# Shaping a helical minibinder against GPP34

The starting design was a 64-residue minibinder with three helices, set against Golgi phosphoprotein 3 (GPP34) from Pseudonocardiaceae. Every structure and binding outcome described here was computed, and none was measured.

Target sequence: MPSLAEDFMLLVLDDESGRPVIDSVSLDHALAGAVLLELVNSGRVSPAGADDEDVKEGRLLVRDDSATGDAVLDDGLSRLEKKPVSAKRAVELLVKGTRVAVLGQLSTRGLITTEKSKVLGVFPRKSWPALDTEHEGRIRERLNAVLLRGEQADPHISSLVVLLSAIRAVHKIVEGDKSALKARAKEVAEGDFAGPAVKKAIASVHAATANVVVVSGGS

Starting binder: HPPTPEEAVKLRIRTYIARGLSNAQTRRGMVPLLRQHVPEPELGDIVEQADPLIAKFRREYNNQ

Folding the sequences together gives this model.
């Protein structure tokens, strides 16, 4: 089953052009946030509380170092084991190499392919057109059911909503009234999914991912 | 005969370097041209591909 980061990548890649519909800085940080959220959701990572001696409250601790079986998640876990860090720093640590690795995993699954070209004959350009959209279609339908039709989100879909909301991309992925989508995404992102520690970690990842919403290609 | 798009890009870079513009100024000068050829979300990635190219042209200019 595809990871949260893999599904996020599929959502933001345009099937025909094979290019993300969001900027690369937002993409990289959202993918890092996806890795972190999945480690949190699996119970492998959680924030330090008052009972965690010698660790500042809110710093992320590896509670369970057992392998996930996913190379991207296991590499991310390894990076976070080195020392407790803030959610913001954790996202920064997880940015390096993650986009390339996730694209590689999707290609190995037969979901996308890599194409190379040049812009103006000079600037190298890669794109990742869809090869098989069946899984992506199921994810998009689950997302539409939650955001447009008010259905209850499962943890996987709620995590996708958290990431899309953090980078302000919900309206780029789901067709509908922008204001209504923003409000519904906020409801989903703030919903009660798990115990207080997991909810706090999700909020921290959301904030850390949102901090990098910078217009990199703007003005 | 007008230059190809590739020739025009290379000439623009060389011209900025010859005029004494920094790598950052040269990169910034390329943005309006690149915006005409790529969607806005992709623009940052393509602009970053300009950095090693500009550095290459600057080395060539400095070695003349």
């Amino acid at each position: 089953m595809p990871s949260l980061a893999e599904d996020f990548m599929l959502l933001v890649l345009d099937d025909e052009s094979g290019r993300p519909v969001i900027d690369s800085v937002s993409l990289d940080h959202a993918l890092a946030g996806a890795v972190l959220l999945e480690l949190v959701n699996s119970g492998r990572v959680s924030p330090a509380g008052a009972d965690d001696e010698d660790v500042k409250e809110g710093r992320l601790l590896v509670r369970d170092d057992s392998a996930t079986g996913d190379a991207v998640l296991d590499d991310g876990l390894s990076r976070l084991e080195k020392k407790p860090v803030s959610a913001k720093r954790a996202v920064e640590l997880l940015v390096k190499g993650t986009r390339v690795a996730v694209l590689g995993q999707l290609s190995t699954r037969g979901l996308i392919t890599t194409e190379k070209s040049k812009v103006l004959g000079v600037f190298p350009r890669k794109s990742w057109p869809a090869l098989d959209t069946e899984h992506e279609g199921r994810i998009r339908e689950r997302l539409n059911a939650v955001l447009l039709r008010g259905e209850q989100a499962d943890p996987h879909i709620s995590s996708l909503v958290v990431l899309l909301s953090a980078i302000r991309a919900v309206h780029k992925i789901v067709e509908g009234d922008k204001s209504a989508l923003k409000a519904r995404a906020k409801e989903v992102a703030e919903g009660d999914f798990a115990g207080p520690a997991v909810k706090k970690a999700i909020a921290s990842v959301h904030a850390a991912t949102a901090n990098v919403v910078v217009v990199s290609g703007g003005s | 005969h007008p230059p190809t798009p590739e020739e025009a890009v290379k000439l623009r870079i060389r011209t900025y370097i010859a005029r004494g513009l920094s790598n950052a100024q040269t990169r910034r000068g390329m943005v309006p041209l690149l915006r005409q050829h790529v969607p806005e979300p992709e623009l940052g990635d393509i602009v970053e591909q300009a950095d090693p190219l500009i550095a290459k042209f600057r080395r060539e200019y400095n070695n003349q």

The binder gathered around a hydrophobic stretch of target strand and loop running from V119 to F123. Its first helix laid E6 against target G121 and V122, and V9 against L120, V122 and F123. From the second helix, L33 and H37 met target L120 while L34 met F123, and V38 in the following loop touched target V119. The third helix brought I46, A50 and L53 alongside target F123.

The beginning of that third helix faced a more polar edge. Binder P41 rested on target V21 and I22, and binder E42 formed salt bridges with target R19 and R125. Binder D45 paired with target R19 and R99 and hydrogen-bonded to S24.

## The hydrophobic stretch and the neighbouring arginines

Round 1 introduced P5E/I46F, which was predicted to strengthen binding. At binder position 46, phenylalanine met the same target residues as isoleucine had: V119, F123 and R125. Binder E5 settled against target L120, which the proline had only grazed. Elsewhere, binder L34 gained contact with target L120, while binder V9 left target F123, binder E42 stopped packing against target R125, and binder D45 lost its salt bridge to target R19. The broad aromatic ring may have filled its site better, but the two changes could not be credited separately. The variant became the template, the best design so far and the basis for further changes.

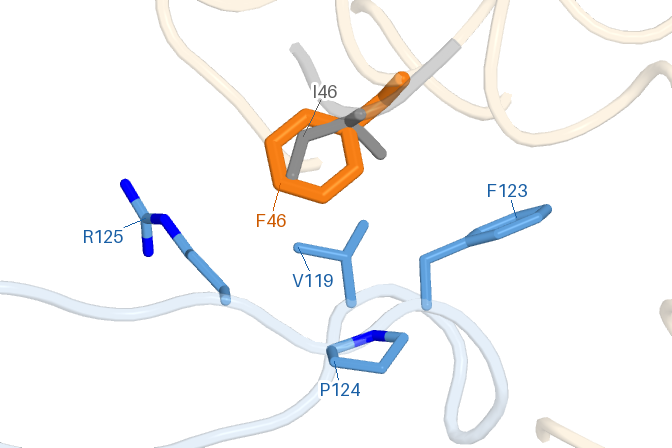
Binder change I46F beside target V119, F123, P124 and R125, with the old side chain in gray, the new one in orange and target residues in blue. These views use one predicted model apiece and draw its polar contacts as dashes; the discussion ignores those that don't recur across predictions.

In round 2, E6S left predicted binding about the same. The shorter serine still touched target G121 but no longer reached V122, which suggested that this contact contributed little. The template kept E6.

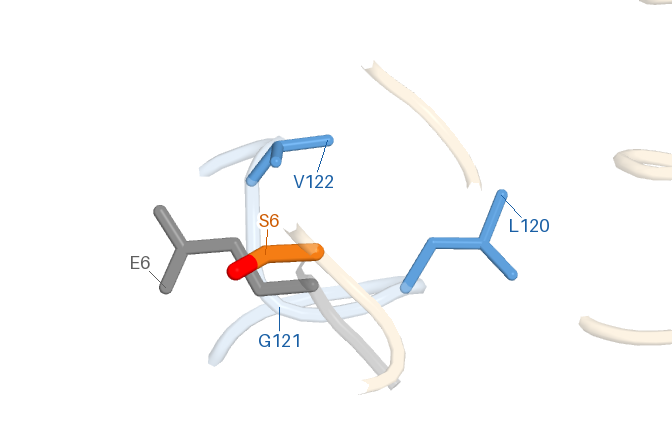
Binder change E6S near target L120, G121 and V122.

Round 3 combined E5S/E42D and was predicted to weaken binding. Binder S5 still touched target L120. Binder D42 kept the salt bridges to target R19 and R125 but, being a methylene shorter than glutamate, no longer lay against R19. Contacts from binder L34 to target L120 and from binder A50 to target F123 also disappeared. Looser packing was a plausible cause, and neither change was kept.

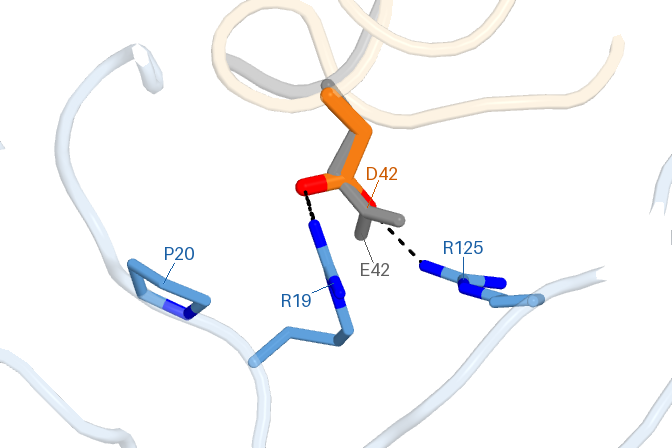
Binder change E42D with target R19, P20 and R125.

## Around target F123 and L120

The single change of round 4, F57L, was predicted to strengthen binding. Neither side chain at this position, late in the binder's third helix, made a lasting contact with the target, so the contacts offered no explanation. L57 entered the template.

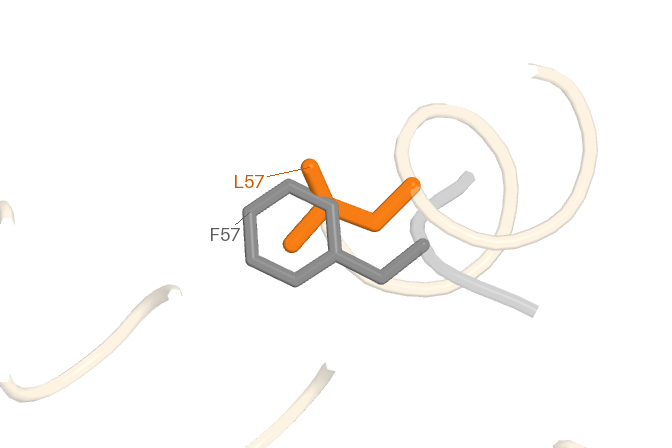
Binder change F57L, with no target residue near enough to be drawn.

With F46P/Q49F in round 5, predicted binding weakened sharply. In the template, binder F46 and Q49 both lay against target F123, but the variant could not be placed reliably on the target. Proline lacks the backbone amide hydrogen that a helix relies on, so it may have distorted the third helix while also removing the aromatic ring. A poor fit of binder F49 was possible too. Both changes were discarded.

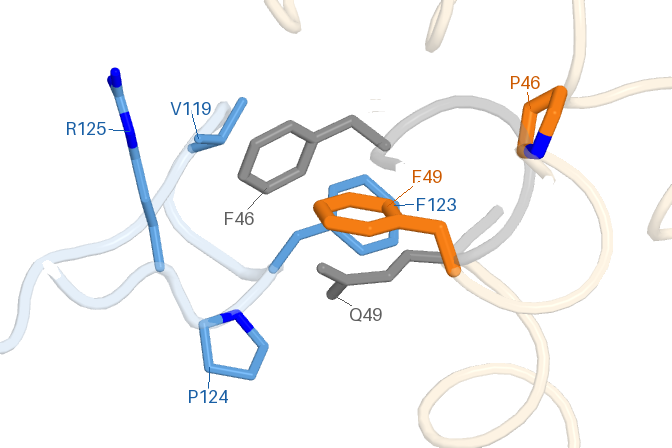
Binder changes F46P and Q49F with target V119, F123, P124 and R125.

Round 6 tested L33S, which was predicted to weaken binding. The serine, in the binder's second helix, remained in contact with target L120. A small polar side chain probably covered that leucine less effectively than another leucine did, so the contact survived in a poorer form. L33 stayed.

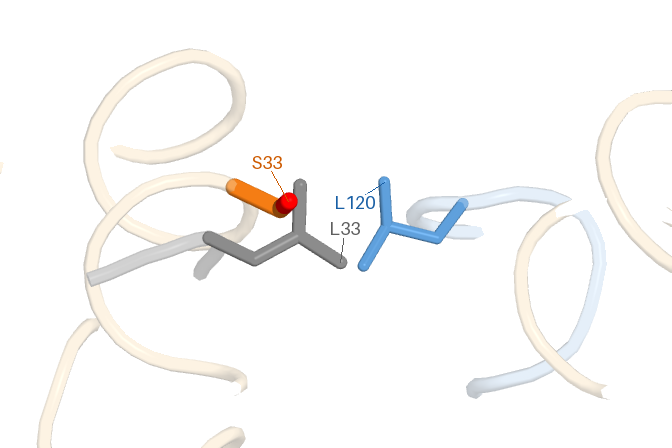
Binder change L33S next to target L120.

F46K, made alone in round 7, also weakened predicted binding. Lysine reached target V119, F123 and R125, as phenylalanine had, and added a hydrogen bond to the backbone of target P124. Binder E42 regained its packing against target R125, while binder L34 lost target L120. The new bond apparently could not compensate for removing the ring and placing a positive charge among hydrophobic residues and beside an arginine. The template retained F46.

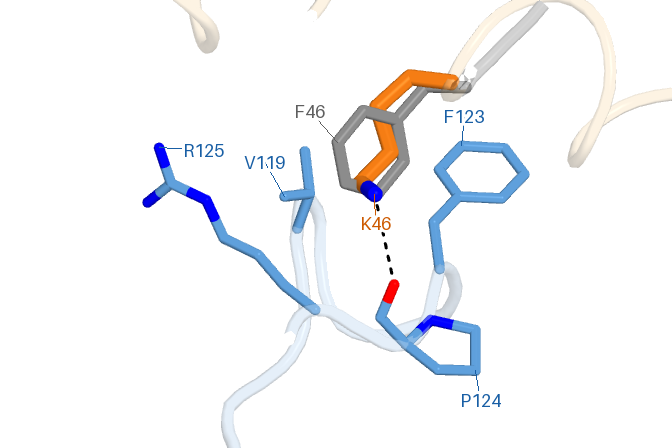
Binder change F46K among target V119, F123, P124 and R125.

Round 8 brought A18E/Q49M, a pair predicted to strengthen binding. Position 18, in the binder's first helix, had no consistent target partner before or after. At binder position 49, methionine took over glutamine's contact with target F123. Its flexible, nonpolar side chain may have suited the ring better than an amide did, although an indirect effect of E18 could not be excluded. Both changes were carried forward.

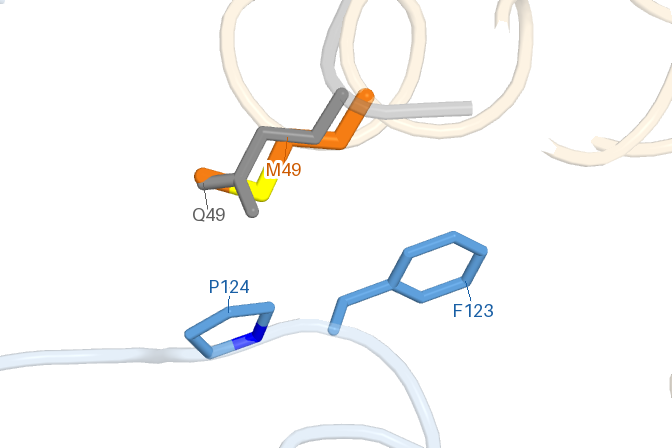
Binder change Q49M beside target F123 and P124.

## The polar edge and the flanks of the hydrophobic stretch

In round 9, E42Y/D45N was predicted to weaken binding greatly. Binder E42 had paired with target R19 and R125, and binder D45 had hydrogen-bonded to target S24. The variant yielded no dependable bound arrangement, so its contacts were unknown. Removing two negative charges near the arginines was a likely cause, perhaps compounded by the bulk of tyrosine. The template stood.

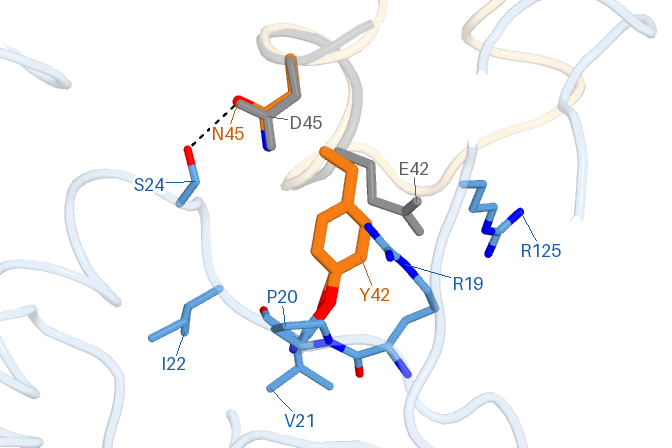
Binder changes E42Y and D45N with target R19, P20, V21, I22, S24 and R125.

Round 10 tried V38K/L53E, and predicted binding again became far weaker. Binder V38 had rested on target V119 and binder L53 on target F123, whereas the variant's position on the target was uncertain. Each change put a charge where a nonpolar side chain had met a nonpolar partner, and the cost of stripping water from those charges may have disrupted the interface. Neither was adopted.

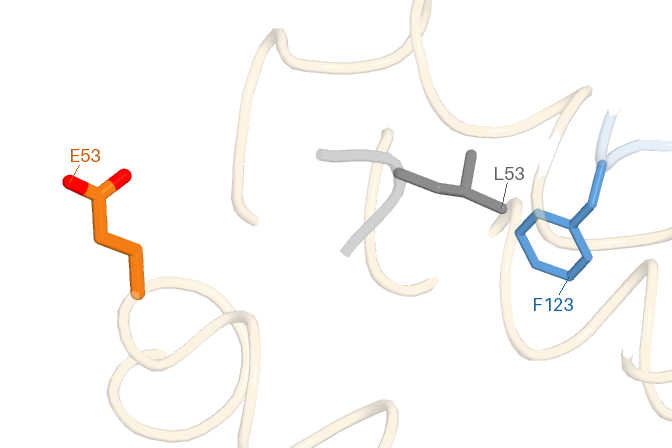
Binder change L53E near target F123, with the variant superimposed on the earlier design's pose.

The E5D/D45S pair of round 11 was predicted to weaken binding severely. Yet binder D5 still touched target L120, and binder S45 still hydrogen-bonded to target S24, so the contacts did not account for the loss. The missing negative charge at position 45 or the shorter reach at position 5 might have mattered. The template kept E5 and D45.

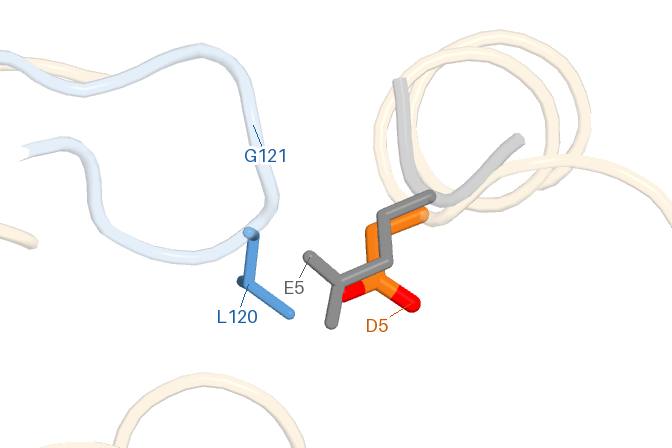
Binder change E5D beside target L120 and G121.

For E5M/E42S in round 12, the prediction was much weaker binding. Binder M5 stayed on target L120, but binder S42 gave up the salt bridges to target R19 and R125 and hydrogen-bonded to S24 instead. The hydrophobic contacts shifted as well: binder V9 gained target V122 and F123, and binder L53 gained target V122, while binder L34 lost target L120 and binder F46 lost target F123. One reading was that E42 had helped hold the binder in register. The variant was set aside.

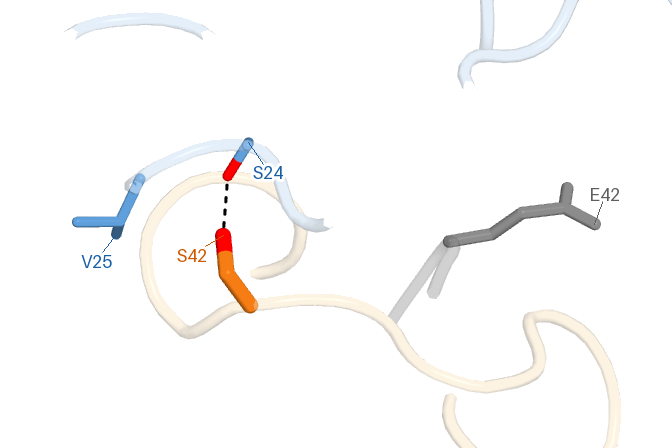
Binder change E42S near target S24 and V25, with the old binder superimposed on the new pose.

Round 13 made the changes E6Y/E42D, which were predicted to weaken binding by a wide margin. Binder Y6 touched target V122, as the glutamate had. As in round 3, binder D42 kept its salt bridges without lying against target R19, and binder L34 lost target L120. The recurrence suggested that length mattered as well as charge at position 42, though aspartate was never tested alone and the tyrosine may have added to the loss. The template was unchanged.

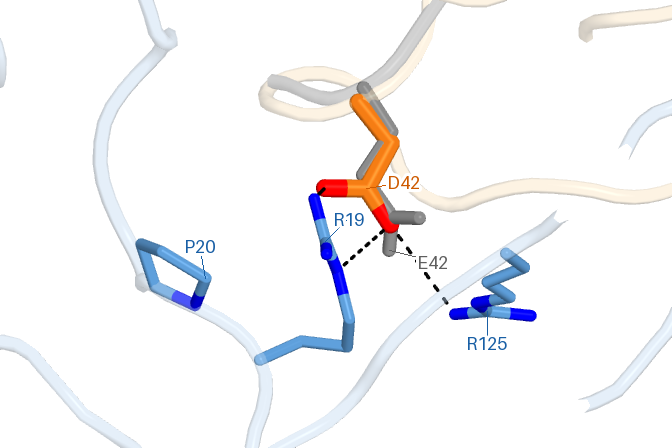
Binder change E42D shown against target R19, P20 and R125.

## The periphery and the face of the third helix

Q25E/P52A, in round 14, was predicted to strengthen binding. Neither position, in the binder's second and third helices respectively, held a regular target contact before or after, but binder L53 gained contact with target V122. Replacing the adjacent proline with helix-favoring alanine may have steadied that part of the helix, although its effect could not be separated from that of E25. Both changes joined the template.

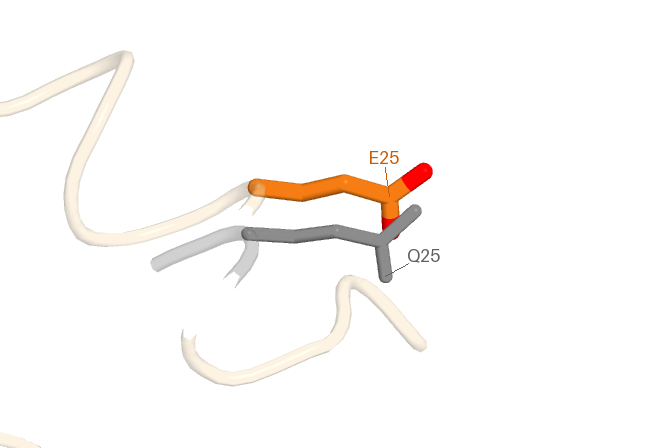
Binder change Q25E, with no target residue close enough to appear.

Round 15 introduced P41E, with no appreciable effect on predicted binding. Near the start of the binder's third helix, glutamate preserved the contacts with target V21 and I22 and also reached D23. Any benefit of the extra contact may have been offset by bringing two acidic residues together. P41 remained.

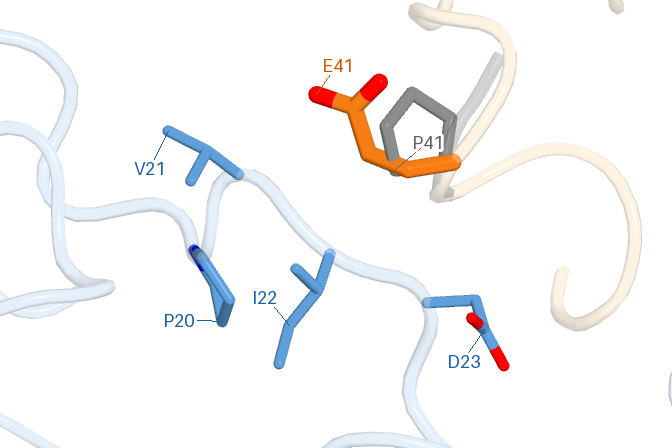
Binder change P41E with target P20, V21, I22 and D23.

After A50L in round 16, predicted binding was essentially unchanged. Leucine touched target F123 just as alanine had and found no new partner, so the site seemed to tolerate extra bulk without rewarding it. The template kept A50.

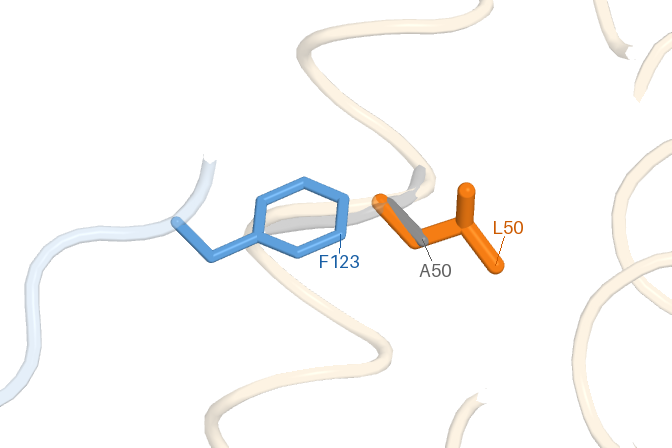
Binder change A50L beside target F123.

## The interface as a whole

The best design was the template from round 14, carrying P5E/A18E/Q25E/I46F/Q49M/P52A/F57L. It was predicted to bind far more strongly than the starting design, and its interface was modelled with confidence.

Final binder: HPPTEEEAVKLRIRTYIERGLSNAETRRGMVPLLRQHVPEPELGDFVEMADALIAKLRREYNNQ

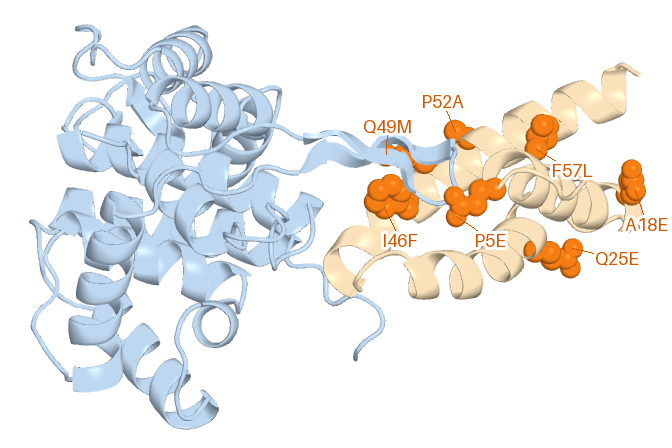
The whole final complex, with the target in pale blue, the binder in pale orange and side chains that differ from the start as orange spheres.

The predictions favored a binder that covered the target's V119 to F123 stretch with mostly nonpolar side chains. On the binder, phenylalanine was preferred to lysine at position 46, and leucine to serine at position 33. Paired changes also pointed to methionine at 49 and hydrophobic residues at 38 and 53. At the polar edge, they favored a full-length glutamate at binder position 42, facing target R19 and R125, and probably aspartate at binder position 45, beside target S24.

Binder positions 6, 41 and 50 tolerated the single changes tried, and some predicted gains came from positions without lasting target contacts. The features to avoid were charged or small polar residues at the main hydrophobic contacts, shortened or neutralized acids near the target's arginines, and, more tentatively, proline in the middle of the binder's third helix.